# Reshaping a nanobody against a Myxococcus Imm33 domain protein

The target is an immunity protein Imm33 domain-containing protein from Myxococcus.

Target sequence: MRVAVARDIREGVMPVNGLRHAVKQGGVGWFIWPGEGPLCQDTDYFVPVCIEHLDTWCPLALPFLGLPPGWRFLTDGPYVDMWFDQKIYDLPID

Starting nanobody, numbered sequentially along the chain: QVQLVESGGGLVQVGGSLRLSCVVSGSYSRVSRLGWYRQAPGKRREMVADILSSGRTSYAGSVKGRFTISRDNAKKTSYLQMNNVKPEDTGVYYCRLFSRGVYWGQGTQVTVSS

Structure prediction before any mutation:
């Protein structure tokens, strides 16, 4: 089981963002990336990471992986927010 | 759209006081983090103070005891009370908001004169 993680996540840039798409066929739909910008649309920006290795790539994301499709999170450690985004839920991916 | 507008900057004499305000317009999450940052000429932008929606505050060591951050959630406003200002406090002061995204104001100039 794999999540899409930004190539530069290990540089430690804050905050950490996550969002989970509904998926049409397989996969978990998670995208995790650093910084202040929105989700990058270039798929080459992301690498697949096995969920059991996520603790070495981005431990801050671990508590949120149980959120269902459509959910998002934003955190830099002390700040934590999670919310449902209908637009993400309505746009499933492959 | 979320927008932040800072006000209250200007010229202040060493040892004086100044109060900055940041008004947030648009959506405002109940879980939020408001902060003040500053940038002196030739330096990187640095954190000055922040305040979580819970009321918990943090300060840069250089401003502890002199600056106080506060917030009024009903008015969607953050305040930075600057007391006993020093020449090194000169710079552009920016408001930052975490509210389901990261947002910055355009800044307000503070100039400390001797």
């Amino acid at each position: 089981m794999r999540v899409a993680v930004a190539r530069d996540i290990r540089e430690g840039v804050m905050p950490v963002n996550g969002l989970r798409h509904a998926v049409k066929q397989g996969g978990v739909g998670w995208f995790i990336w650093p910084g202040e910008g929105p989700l990058c649309q270039d798929t080459d920006y992301f690498v697949p990471v096995c969920i059991e290795h996520l603790d070495t790539w981005c431990p801050l994301a671990l508590p949120f992986l149980g959120l269902p499709p459509g959910w998002r999170f934003l955190t830099d450690g002390p700040y934590v927010d999670m919310w449902f985004d209908q637009k993400i839920y309505d746009l499933p991916i492959d | 759209q979320v927008q932040l507008v800072e006000s209250g900057g200007g010229l202040v004499q060493v040892g004086g006081s100044l109060r900055l305000s940041c008004v947030v317009s648009g959506s405002y999450s109940r879980v939020s983090r408001l902060g003040w940052y500053r940038q002196a000429p030739g330096k990187r932008r640095e954190m000055v103070a922040d305040i979580l929606s819970s009321g918990r505050t943090s300060y840069a060591g250089s401003v502890k005891g002199r600056f106080t951050i506060s917030r009024d959630n009903a008015k969607k406003t953050s305040y930075l009370q600057m007391n006993n200002v020093k020449p090194e406090d000169t710079g552009v002061y920016y408001c930052r908001l975490f509210s389901r995204g990261v947002y910055w104001g355009q800044g307000t100039q503070v100039t400390v004169s001797s």

The structures and binding effects described here, however plausible, were computed rather than measured.

## The three CDRs around the target's D76 and Y79

The first variant carried R33->F in CDR1, where the arginine formed a salt bridge with the target's D76 and packed against its Y79. Engineered into the starting design, the swap loosened predicted binding, and no reliable pose emerged. A phenyl ring may have been a poor neighbor for the charged D76. The starting design remained the parent, the best design so far.

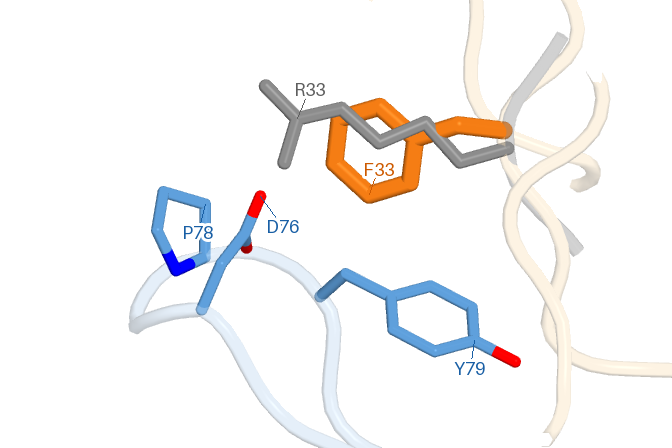
R33->F overlaid near the target's D76, P78 and Y79, with the old side chain gray, the new one orange and target residues blue. Throughout, dashed lines are the polar contacts of just the one model drawn; the text counts only contacts that most of the models share.

The next variant paired L52->N in CDR2 with F98->H in CDR3. L52 grazed the target's P78, while F98 lay against its P15, D76 and Y79. Together, the swaps severely impaired predicted binding and left the pose uncertain. Both made a nonpolar side chain polar, which probably weakened packing, but their effects could not be separated.

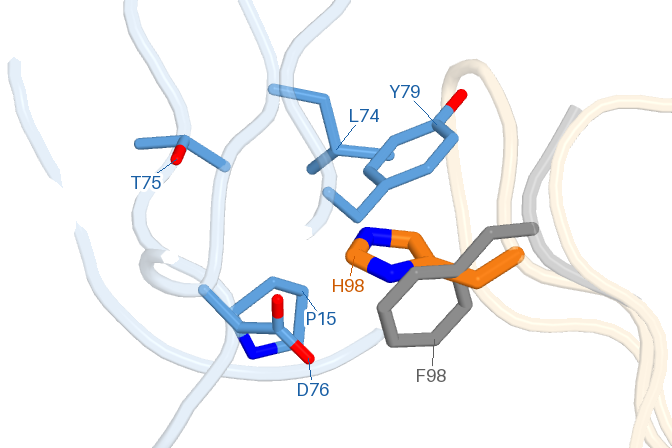
F98->H overlaid near the target's P15, L74, D76 and Y79.

S32->Q lengthened a CDR1 side chain that only brushed the target's Y79. Binding-wise, the variant was predicted to be essentially unchanged. The glutamine also just skimmed Y79, apparently adding little, although the binder's L52 now packed against the target's P78. The swap was not kept.

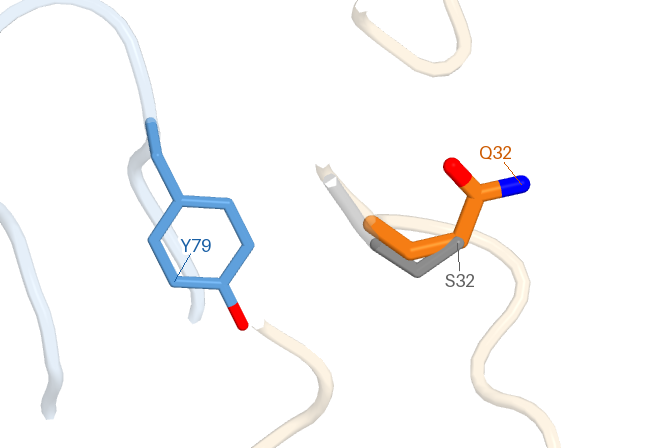
S32->Q beside the target's Y79.

V102->R replaced a CDR3 valine that rested on the target's P15 and E36. The binder ended up with much worse predicted binding and no dependable pose. Arginine might seem a natural partner for E36, but the site probably suited a compact nonpolar group better than a long, charged one.

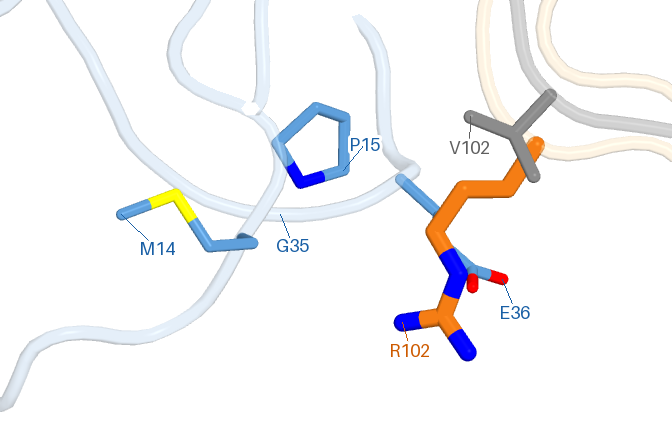
V102->R overlaid near the target's P15 and E36.

R33->S shortened the CDR1 residue that paired with the target's D76 and leaned on its Y79. With this swap, the binder's modelled hold tightened greatly, and the variant became the parent. Serine gave up the salt bridge but still packed on Y79, and the binder's L52 settled against both P78 and Y79. Removing arginine's bulk may have let this face sit closer, outweighing the lost charge pair.

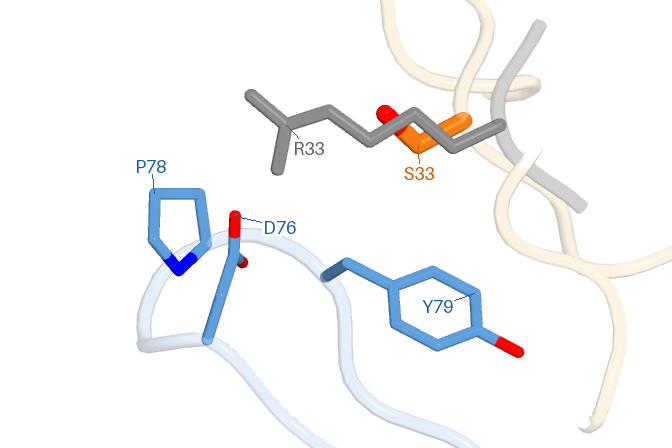
R33->S among the target's D76, P78 and Y79.

## CDR3 and position 32 of CDR1

F98->W and V102->I enlarged two CDR3 residues, the first in contact with the target's P15, D76 and Y79, the second with its P15 and E36. Predicted affinity was badly compromised. Both new side chains kept those contacts and reached the target's L74, and W98 added a backbone hydrogen bond to Y79. However, the binder's S29 lost its hydrogen bond to the target's D81, and its R100 lost both a salt bridge to D81 and a backbone hydrogen bond to Y79. The combined bulk may have levered these polar contacts apart, so the parent was retained.

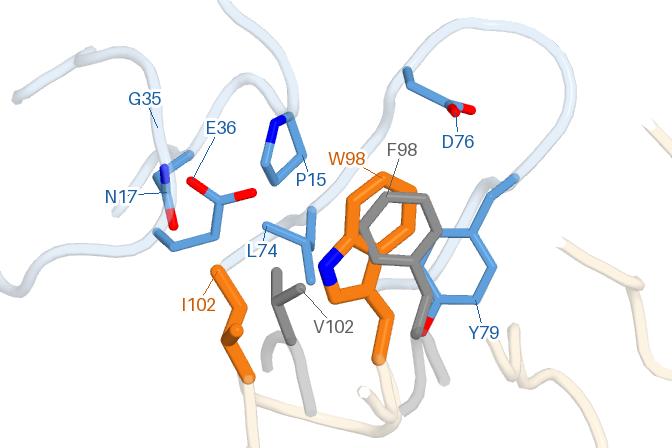
F98->W and V102->I near the target's P15, E36, L74, D76 and Y79.

S32->A removed the hydroxyl from the serine at the edge of the target's Y79. Built into the parent, it sharply loosened predicted binding, and the pose became unreliable. So light a contact did not explain so large an effect.

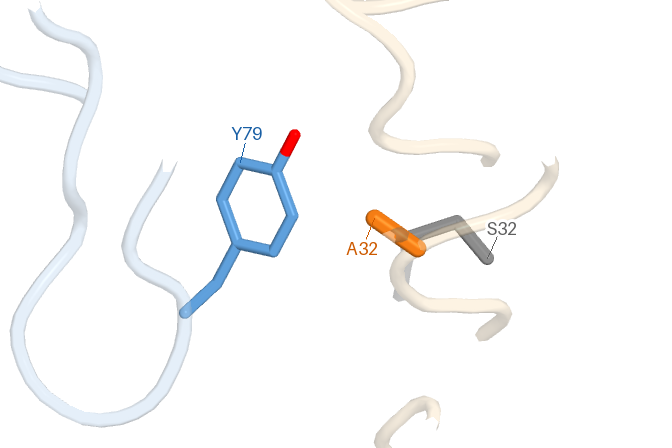
S32->A beside the target's Y79.

V102->Y put an aromatic ring where valine met the target's P15 and E36. In this binder, the swap heavily impaired computed binding and yielded no trustworthy complex. Like arginine, tyrosine was probably too large for the space.

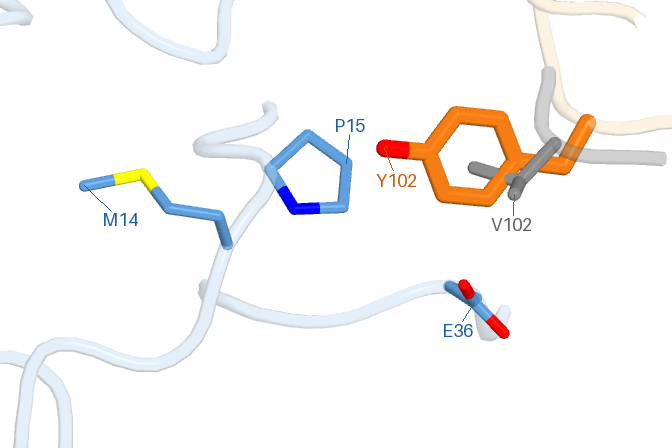
V102->Y near the target's M14, P15 and E36.

S99->L and R100->P changed adjacent CDR3 residues. S99 hardly reached the target's Y79, whereas R100 made a backbone hydrogen bond to it, formed a salt bridge with D81 and packed on W83. The variant's predicted binding was greatly impaired, with no convincing pose. Proline has neither a charge nor a backbone NH and restricts loop shape, though the leucine may also have contributed.

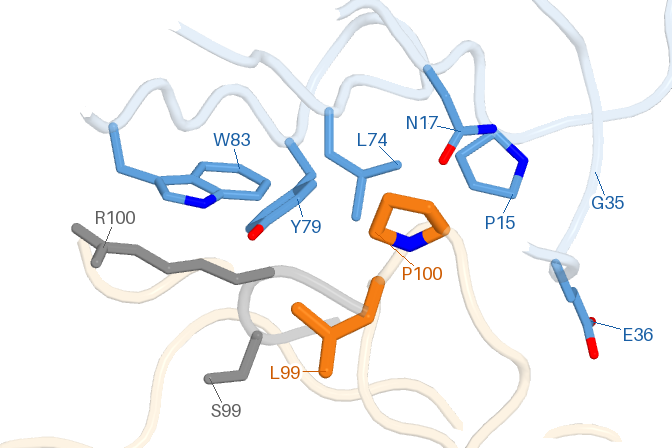
S99->L and R100->P overlaid near the target's P15, Y79 and W83.

V102->N placed a polar side chain of roughly valine's size against the target's P15 and E36. The binder was predicted to bind far worse, and its placement was uncertain. Size alone therefore seemed insufficient, and the contact with P15 probably needed nonpolar character too.

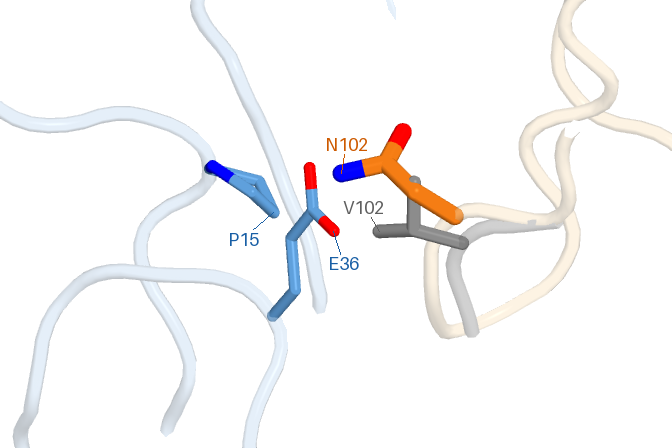
V102->N overlaid near the target's P15 and E36.

## The target's surface from P78 to W83

S32->Y introduced a large ring where the binder's serine glanced off the target's Y79. The modelled hold on the target was about the same, but the pose shifted. Y32 packed on the target's P15, D76 and Y79 and hydrogen-bonded to D76. The binder's R30 gained a backbone hydrogen bond to Y79, plus packing and a salt bridge with D81. Meanwhile, its S29 and V31 lost their contacts with D81, and its S33 left Y79. Gains and losses apparently cancelled, and the parent stayed.

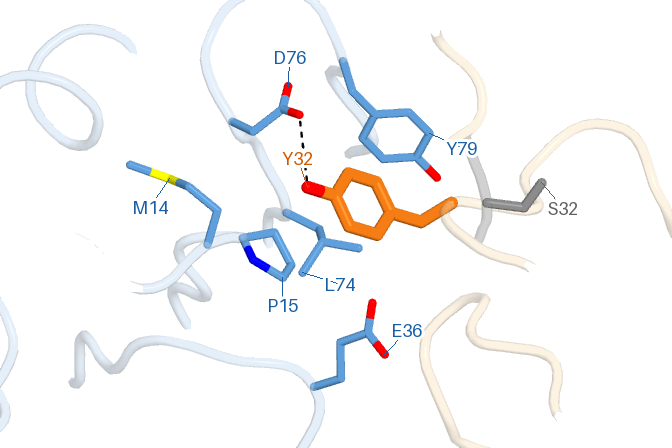
S32->Y near the target's P15, D76 and Y79, with the old binder laid onto the new pose.

L52->I came with R100->A. The CDR2 leucine packed on the target's P78 and Y79, and the CDR3 arginine engaged its Y79, D81 and W83. Predicted affinity was severely compromised, and no credible pose was found. Alanine could replace neither arginine's charge nor its reach, but isoleucine's different branching may have mattered as well.

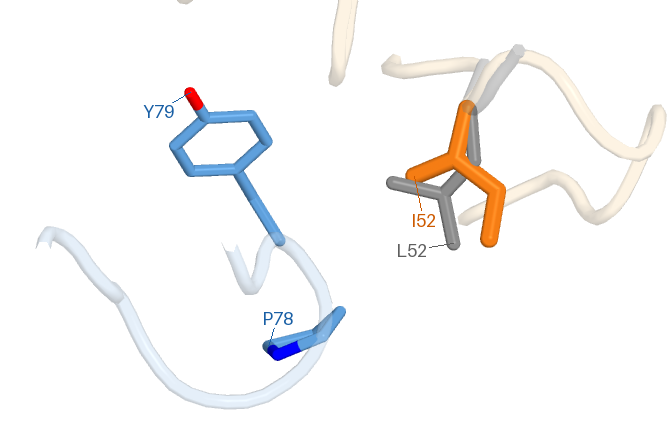
L52->I overlaid near the target's P78 and Y79.

S33->I swapped the binder's small polar contact with the target's Y79 for a branched hydrocarbon. In the parent, this greatly loosened predicted binding and left no well-defined pose. Taken with the phenylalanine result, it suggested that nonpolar bulk was unwelcome so near the target's D76.

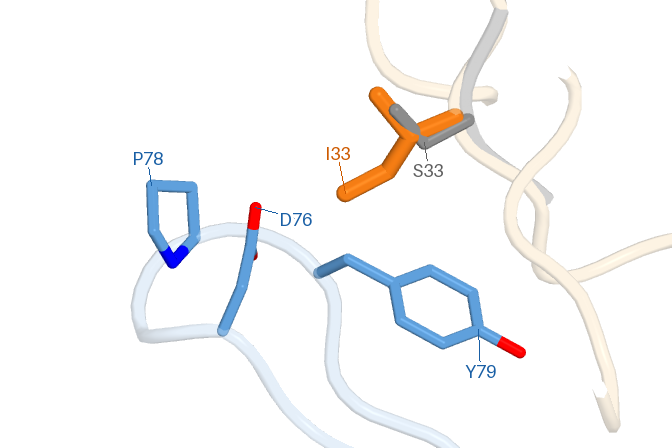
S33->I overlaid near the target's D76, P78 and Y79.

## The target's acidic residues and their neighbors

F98->M exchanged the CDR3 ring lying on the target's P15, D76 and Y79 for a flexible chain. Introduced into the binder, it improved predicted binding and was carried forward. Methionine kept all three contacts and added the target's L74, while the binder's R96 gained a salt bridge with D76. A pliable nonpolar side chain probably fitted this patch better than a rigid ring.

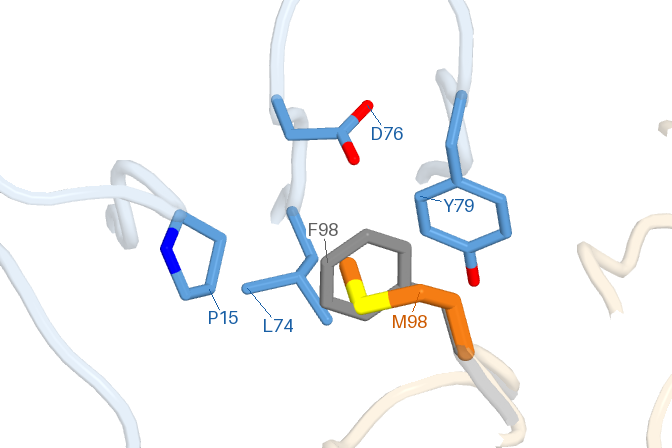
F98->M among the target's P15, L74, D76 and Y79.

S29->E in CDR1 was combined with R96->M in CDR3. S29 hydrogen-bonded to the target's D81, and R96 paired with its D76. Computed binding was drastically impaired, with no secure pose. One swap put a negative charge near an aspartate and the other removed an aspartate's positive partner, so either or both could have been responsible.

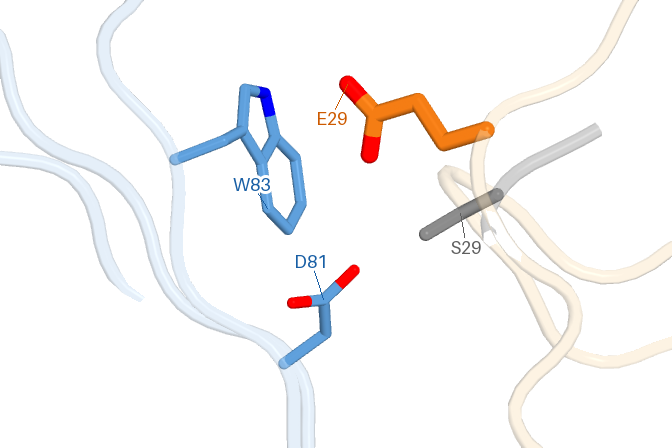
S29->E overlaid near the target's D81 and W83.

S32->N and S33->K replaced two CDR1 serines, the first just touching the target's Y79 and the second packed against it. The binder ended up with better predicted binding, and both swaps were kept. N32 remained marginal, while K33 packed on Y79 and formed a salt bridge with D76. The binder's R96 switched from D76 to the target's E36, giving each acid a partner. Lysine, slimmer at its tip than arginine, may have supplied charge without crowding, although neither swap was tested alone.

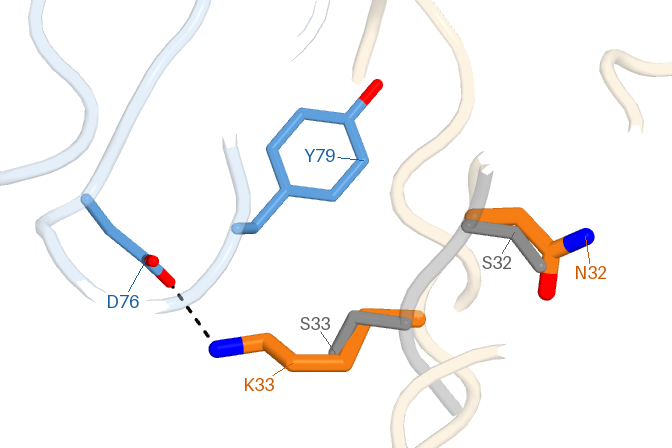
S32->N and S33->K near the target's D76 and Y79.

## What this target wants from a binder

The best design differed from the start by S32->N, R33->K and F98->M. It had a confidently modelled interface and far better predicted binding.

Final nanobody: QVQLVESGGGLVQVGGSLRLSCVVSGSYSRVNKLGWYRQAPGKRREMVADILSSGRTSYAGSVKGRFTISRDNAKKTSYLQMNNVKPEDTGVYYCRLMSRGVYWGQGTQVTVSS

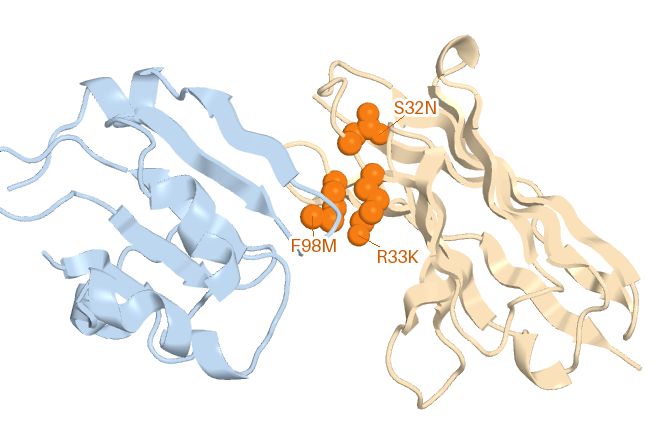
The final complex, with the target pale blue, the binder pale orange and the side chains that differ from the start as orange spheres.

The predictions favored nonpolar packing around the target's P15, L74, P78 and Y79. On the binder, that meant flexible methionine at 98 and compact valine at 102, with leucine retained at 52.

They also favored partners for the target's acids. In the best model, the binder's K33 paired with D76, its R96 and framework W104 engaged E36, and its S29, V31 and R100 met D81. R100 also contacted the target's Y79 and W83. Binder position 33 did well with serine or, alongside N32, lysine, while position 32 tolerated glutamine and tyrosine.

The modelled results argued against nonpolar bulk at binder position 33, alanine at 32, large or polar residues at 102, and enlarging 98 and 102 together. Variants that replaced S29, L52, R96 or R100 also fared badly, though always with a second swap present. Extra contacts were not enough by themselves: the predictions favored those added while the links to the target's D81 stayed intact.